User: The target is tRNA-Thr(GGU) m(6)t(6)A37 methyltransferase TsaA.

Target sequence: MSKFNFIGMVRSKFKEPIDPKEMRKEESTIVINPKYVEGLDGIAENDYLQILFYFHLSEGYELKGARSYGKPRGVFASRSSRRPSPIGVTTVELLERRDNELVVKGLDAIDGTPILDIKPYTAIMDDAQKNIEEELKKNPKTT

Starting nanobody, numbered sequentially along the chain: EVQLVESGGGLVQAGGSLRLSCVASGITLEGDMLAWYRQPPGNERDWVATILDDLTDYADSVKGRFTVSRDNAKNTLYLQMNSLEPEDTATYYCWDVYNRIWGQGTLVTVSS

Computed backbone of the complex, before any changes:
């Protein structure tokens, strides 16, 4: 495969970028391209999903930028949209599936944002602290 | 190299129709998101329509009058514009979302 495929797009009341915290308070709909709809089988068994999306309106990047306060940070120590590969990732609550549509809460992507991929949220993969605690249960350190 | 070339613009009477084409080269359109924007004289570019395969979305001002489509075999994006109004006068651009490439634009003038 020579490039990523966009599997769907965001429907949101927010047409322009605003404070992500405000966007995350509202519901969004992810509309999956019908050709991929079979890939949604079983998805409703998940309370939370990891949504990978493309910052399609972001232009250029800054490897290191100033902040309102505090020290400058590298782009990879941030979630800035102005990054070499303008990919966003957000964990959302899955509220409902309607055929090829997923109603979610917590997404901070504007209307028309392309979706790259969707993964289930799993604590072993996505919560490092819980994953470390589970490993310690399996292999307790005894001194 | 990736290129987008628009064509089909021109002068048209209000109420008329035009079909714009955007021929893409150096990319495969399947799985890519493509959009039409327009820039009215003296104004900024405004979003018009977006297509991702069979998924489409339109600005409120053109919904029901404009239809975006694509022909993957010809690697071409289309914008069918019906019931044109003087307010639709603009330079129309196609945009490849994945590659972030603009076309050169095609002028549409709608006379009353």
């Amino acid at each position: 495969m020579s490039k990523f495929n966009f599997i769907g797009m965001v429907r949101s009341k927010f047409k322009e970028p605003i404070d992500p915290k405000e966007m995350r308070k509202e519901e969004s709909t992810i509309v999956i391209n019908p050709k991929y709809v079979e890939g949604l089988d079983g998805i409703a068994e998940n309370d939370y999903l990891q949504i990978l999306f493309y910052f399609h309106l972001s232009e250029g990047y800054e490897l290191k930028g100033a902040r309102s306060y505090g020290k400058p940070r590298g782009v990879f120590a941030s979630r800035s949209s102005r990054r070499p590969s303008p990919i966003g990732v957000t964990t959302v609550e899955l509220l409902e599936r309607r055929d090829n549509e997923l109603v979610v809460k917590g997404l901070d992507a504007i209307d028309g944002t392309p979706i790259l991929d969707i993964k289930p949220y799993t604590a072993i993969m996505d919560d490092a602290q819980k994953n470390i605690e589970e490993e310690l249960k399996k292999n307790p350190k005894t001194t | 190299e990736v290129q987008l070339v628009e064509s089909g613009g021109g002068l048209v009477q209000a109420g008329g129709s035009l079909r714009l084409s955007c021929v893409a080269s150096g990319i495969t359109l399947e799985g890519d998101m493509l959009a039409w924007y327009r820039q009215p004289p003296g104004n900024e570019r405004d979003w018009v329509a977006t297509i991702l395969d069979d998924l489409t979305d339109y600005a409120d001002s053109v919904k029901g009058r404009f239809t975006v489509s694509r022909d993957n075999a010809k690697n071409t994006l289309y914008l069918q514009m019906n019931s044109l109004e003087p307010e639709d006068t603009a330079t129309y651009y196609c945009w490849d979302v994945y590659n972030r490439i603009w076309g050169q634009g095609t002028l549409v003038t709608v006379s009353s």

Reply: All the structures and outcomes here are computed predictions, and none is a laboratory measurement.

User: What does L52T do to the nanobody?

Reply: It ranks far worse than the starting design, which remains the baseline. L52, in CDR2, rests against the target's F6 and G8, and with threonine the complex cannot be modelled reliably. A shorter, more polar side chain probably covers that patch poorly.

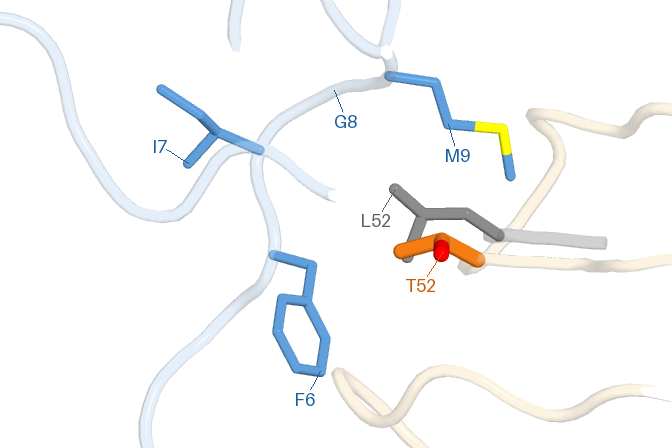
L52T near target F6, I7, G8 and M9, with the old side chain gray, the new one orange and target residues blue. The close-ups each come from a single predicted structure, whose polar contacts are dashed; a bond that most other predictions lack is treated as absent in the text.

User: What about L55G+Y98A?

Reply: The pair is predicted to be very damaging and is dropped. L55 in CDR2 lies across target G8, M9, V31, N33 and P34. Y98 in CDR3 touches target K3, F4 and F6 and makes a backbone hydrogen bond to Y54. No dependable binding geometry remains, plausibly because so much side-chain surface is gone, but the two effects cannot be separated.

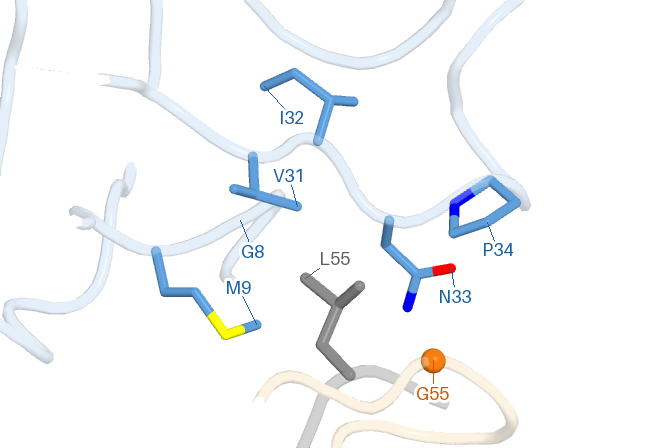
L55G beside target G8, M9, V31, N33 and P34.

User: And V97I+Y98W, both in CDR3?

Reply: This ranks worse, so the baseline stands. V97 sits against target Y54 and H56, next to Y98, and enlarging both leaves the nanobody's placement uncertain. Crowding is a possible cause, though either mutation could be responsible.

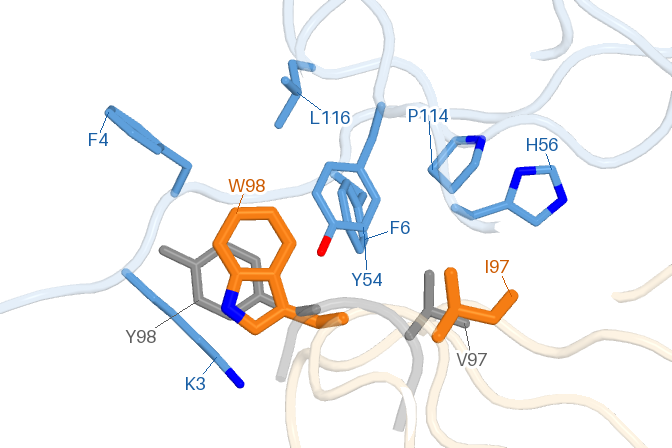
V97I+Y98W among target K3, F4, F6, Y54 and H56.

User: How does G31D+D57N fare?

Reply: It ranks about level with the baseline and is not kept. In CDR1, G31's backbone hydrogen bond with target F6 gives way to a salt bridge from D31 to target K35. In CDR2, D57 has a salt bridge with target R11 but sits near the like-charged D111; N57 gives up the bridge and hydrogen bonds to D111. Nearby binder contacts shift too, and the gains and losses may simply cancel.

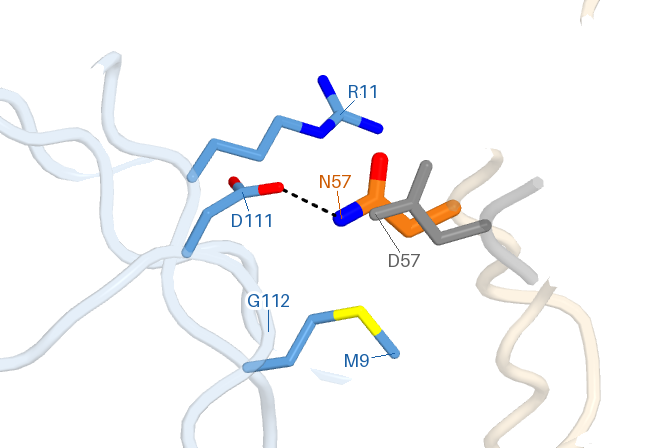
D57N near target M9, R11, D111 and G112.

User: What happens with Y98M?

Reply: It is predicted to impair binding and is set aside. Methionine yields no trustworthy pose, whereas tyrosine lies against target K3, F4 and F6. A flat ring may suit those phenylalanines better than a flexible chain does.

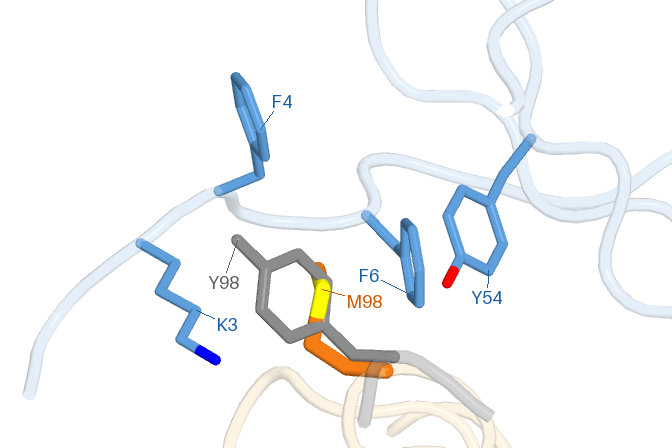
Y98M next to target K3, F4, F6 and Y54.

User: What is the effect of M33W?

Reply: The design ranks far worse, so M33 stays. This CDR1 methionine nestles against target F6, M9 and P114, and with tryptophan there is no convincing model of the complex. The site is hydrophobic, but probably too tight for a large, rigid side chain.

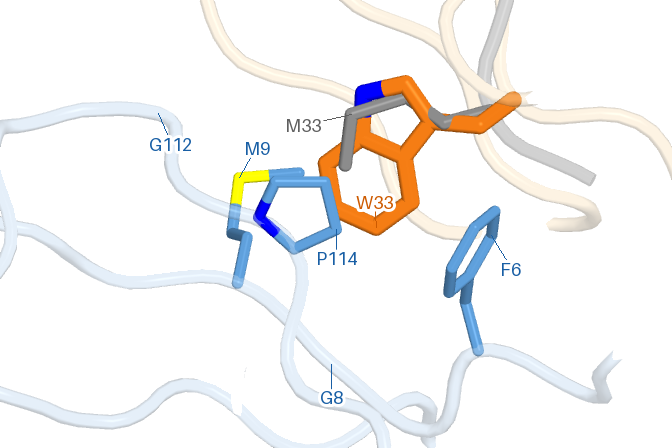
M33W beside target F6, M9 and P114.

User: How about R100L?

Reply: It is predicted to be severely damaging and is discarded. R100 in CDR3 leans on target Y54 and hydrogen bonds to it and to the backbone of F55 and S58. Leucine's side chain cannot make such bonds, which may be why the binding mode becomes uncertain.

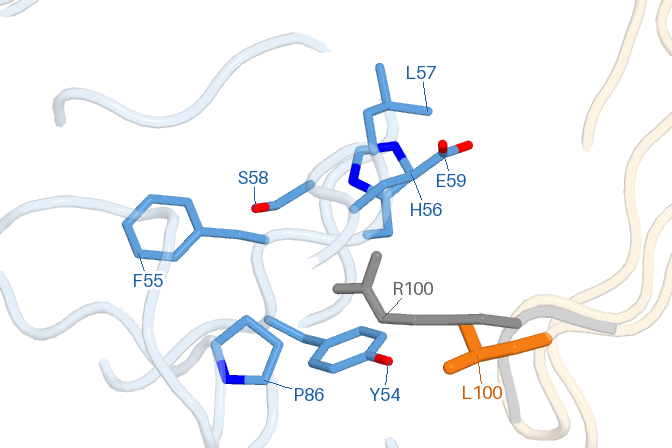
R100L near target Y54, F55, H56 and S58.

User: What comes of L55W+W95F?

Reply: The pair ranks better and becomes the baseline. W55 touches the same target residues as leucine, G8, M9, V31, N33 and P34, while F95 in CDR3 keeps tryptophan's contacts with target H56 and L57.

The differences lie elsewhere. In the binder's framework, Y37 gains a hydrogen bond to target H56 and W47 meets target M9, although E44 approaches the like-charged target E16. Binder M33, L52 and D53 lose their links to target M9, G8 and N33, respectively. This suggests the nanobody settles differently, but neither mutation can take the credit alone.

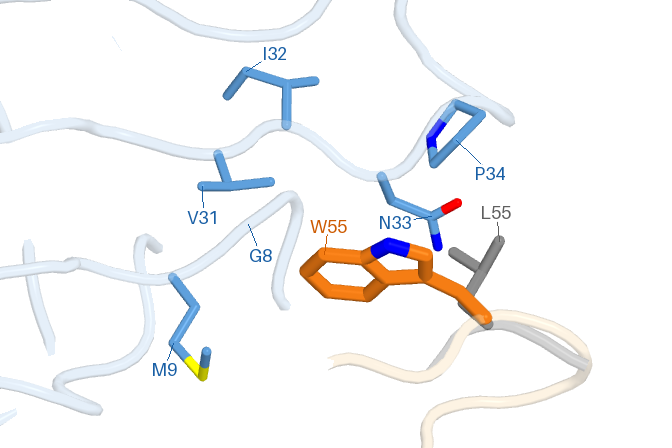
L55W by target G8, M9, V31, N33 and P34, with the old binder overlaid on the new pose.

User: What does R100H do from there?

Reply: It ranks worse, and arginine is retained. In this baseline R100 lies along target Y54, H56 and P86, hydrogen bonding to Y54, S58 and the backbone of F55 and S58. Histidine keeps the Y54 bond but otherwise turns to the H56 backbone, L57 and E59. Binder Y98 also loses its contact with target F6 and its backbone bond to Y54. The shorter side chain seems unable to reproduce arginine's network.

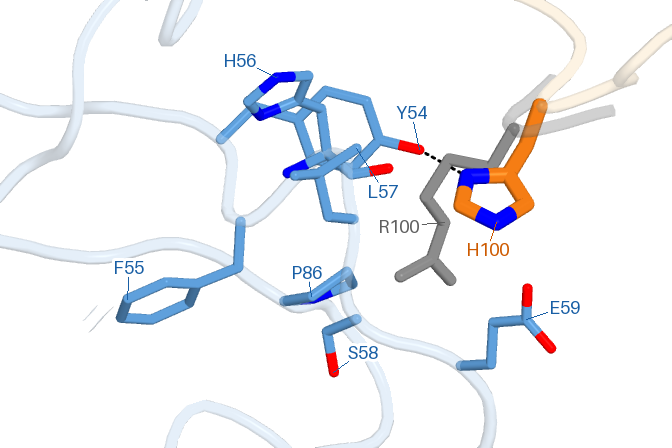
R100H among target Y54, F55, H56, L57, S58, E59 and P86.

User: And Y58S?

Reply: It is predicted to be tolerated, with no real gain, so the baseline holds. Y58 in CDR2 hydrogen bonds to target R11 through its backbone, and serine only grazes that residue. The tyrosine ring apparently adds little.

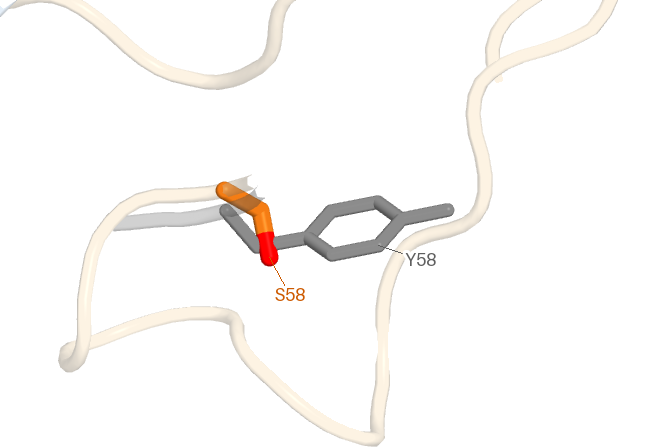
Y58S, with no target residue near enough to be drawn.

User: How does R100L fare on this baseline?

Reply: It ranks far worse here too and is dropped. Arginine's hydrogen bonds to target Y54, F55 and S58 cannot be replaced by leucine, and no reliable pose emerges. The preference for arginine holds with or without L55W+W95F.

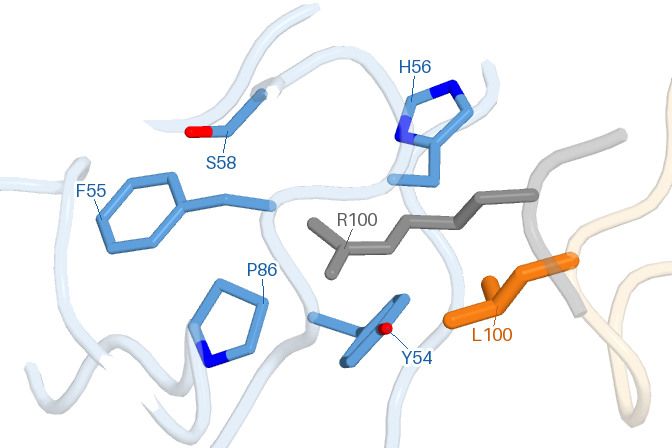
R100L beside target Y54, F55, H56, S58 and P86.

User: What about Y98H?

Reply: It is predicted to improve binding and joins the baseline. Like tyrosine, histidine rests against target K3 and F6 and keeps the backbone bond to Y54, but it trades side-by-side contact with F4 for a hydrogen bond to F4's backbone. Binder V97 also gains contact with target Y54. A compact, polar ring may fit best here, consistent with the poorer designs carrying alanine, methionine or tryptophan, though those use an earlier baseline and only methionine is tried alone.

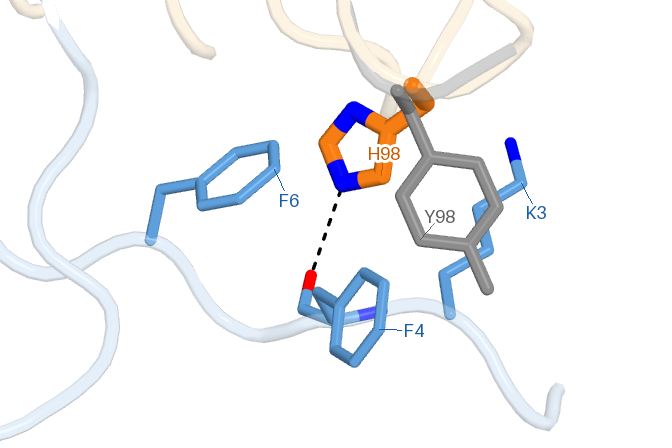
Y98H next to target K3, F4 and F6.

User: What happens with D57V?

Reply: This one is predicted to be advantageous and is carried forward. D57 touches target M9 and forms a salt bridge with R11; valine keeps only the M9 contact, and binder L52 slips away from target F6. Those losses do not explain the gain. Perhaps a nonpolar group is easier to bury beside methionine than a charged one. As the earlier step containing D57N also suggests, the salt bridge seems dispensable.

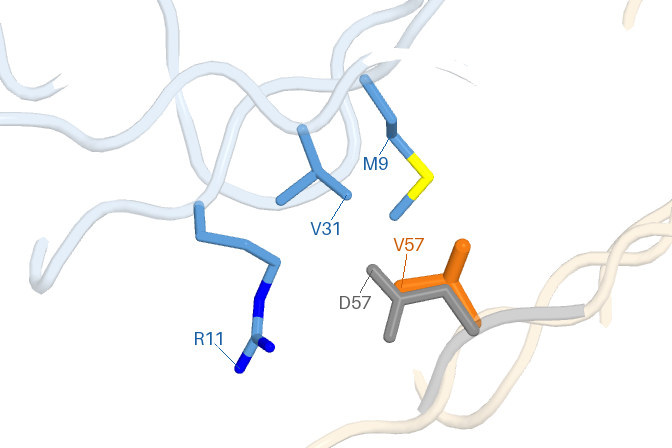
D57V near target M9, R11 and V31.

User: What is the effect of Y58E?

Reply: The ranking is essentially unchanged, so tyrosine stays. Glutamate preserves the backbone hydrogen bond to target R11 without adding a salt bridge. Binder M33 regains target M9, while binder W47 loses contact with R11. As with serine, the side chain at 58 appears to matter little.

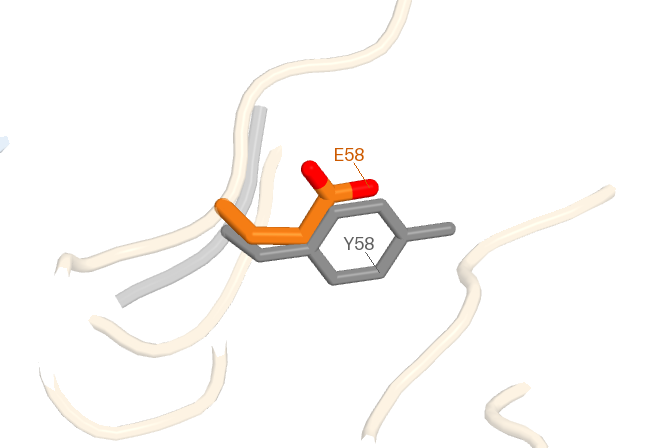
Y58E, with no target residue within drawing range.

User: And R100G?

Reply: It ranks worse and is not adopted. Arginine lies against target Y54, H56 and P86 and hydrogen bonds to the side chain and backbone of S58. Glycine makes no lasting contact, and binder H98 loses its backbone bond to target Y54, so arginine may also steady CDR3. Leucine costs more on earlier baselines, hinting that a poorly suited side chain can be worse than none.

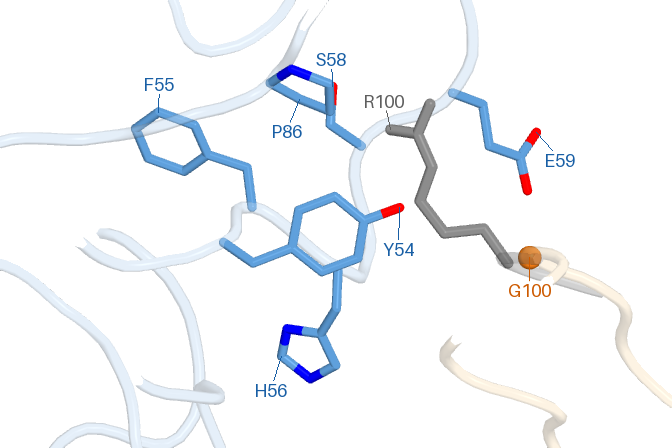
R100G near target Y54, H56, S58 and P86.

User: Which design is best overall?

Reply: The one carrying L55W+D57V+W95F+Y98H. It ranks far better than the start, and its interface is predicted with confidence.

Final sequence: EVQLVESGGGLVQAGGSLRLSCVASGITLEGDMLAWYRQPPGNERDWVATILDDWTVYADSVKGRFTVSRDNAKNTLYLQMNSLEPEDTATYYCFDVHNRIWGQGTLVTVSS

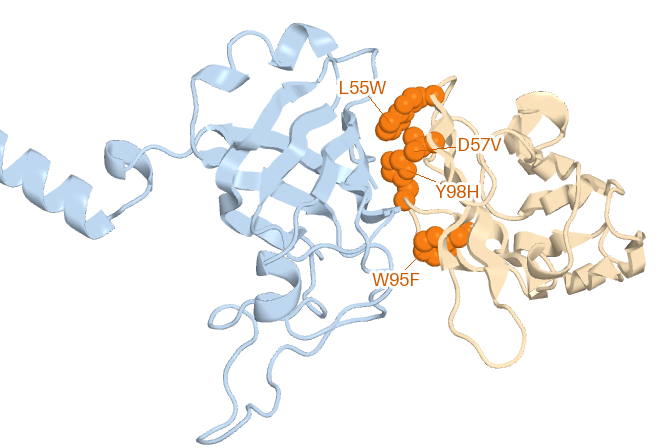
The final complex, with the target pale blue, the binder pale orange and the side chains that differ from the start as orange spheres.

User: So what does this target want from a binder?

Reply: The predictions favor a CDR3 that spans two patches: a small polar ring, H98, against target K3, F4 and F6, and a long hydrogen-bond donor, R100, reaching target Y54, H56, S58 and P86. Beside them, binder V97 meets target F6 and Y54, and F95 meets H56 and L57.

Along the target's G8 and M9 strand, they favor hydrophobic cover: flexible M33 against target F6 and P114, V57 against M9, and W55 over G8, N33 and P34, though W55 is supported only together with F95. The binder's framework also takes part, with W47 against target M9 and R11, Y37 bonded to target H56, and salt bridges from D46 and D60 to target K15 and R11. Binder position 58 accepts varied side chains.

The predictions argue against threonine at binder position 52, tryptophan at 33, methionine at 98, and leucine, histidine or glycine at 100. They also disfavor shrinking 55 and 98 together or enlarging 97 and 98 together.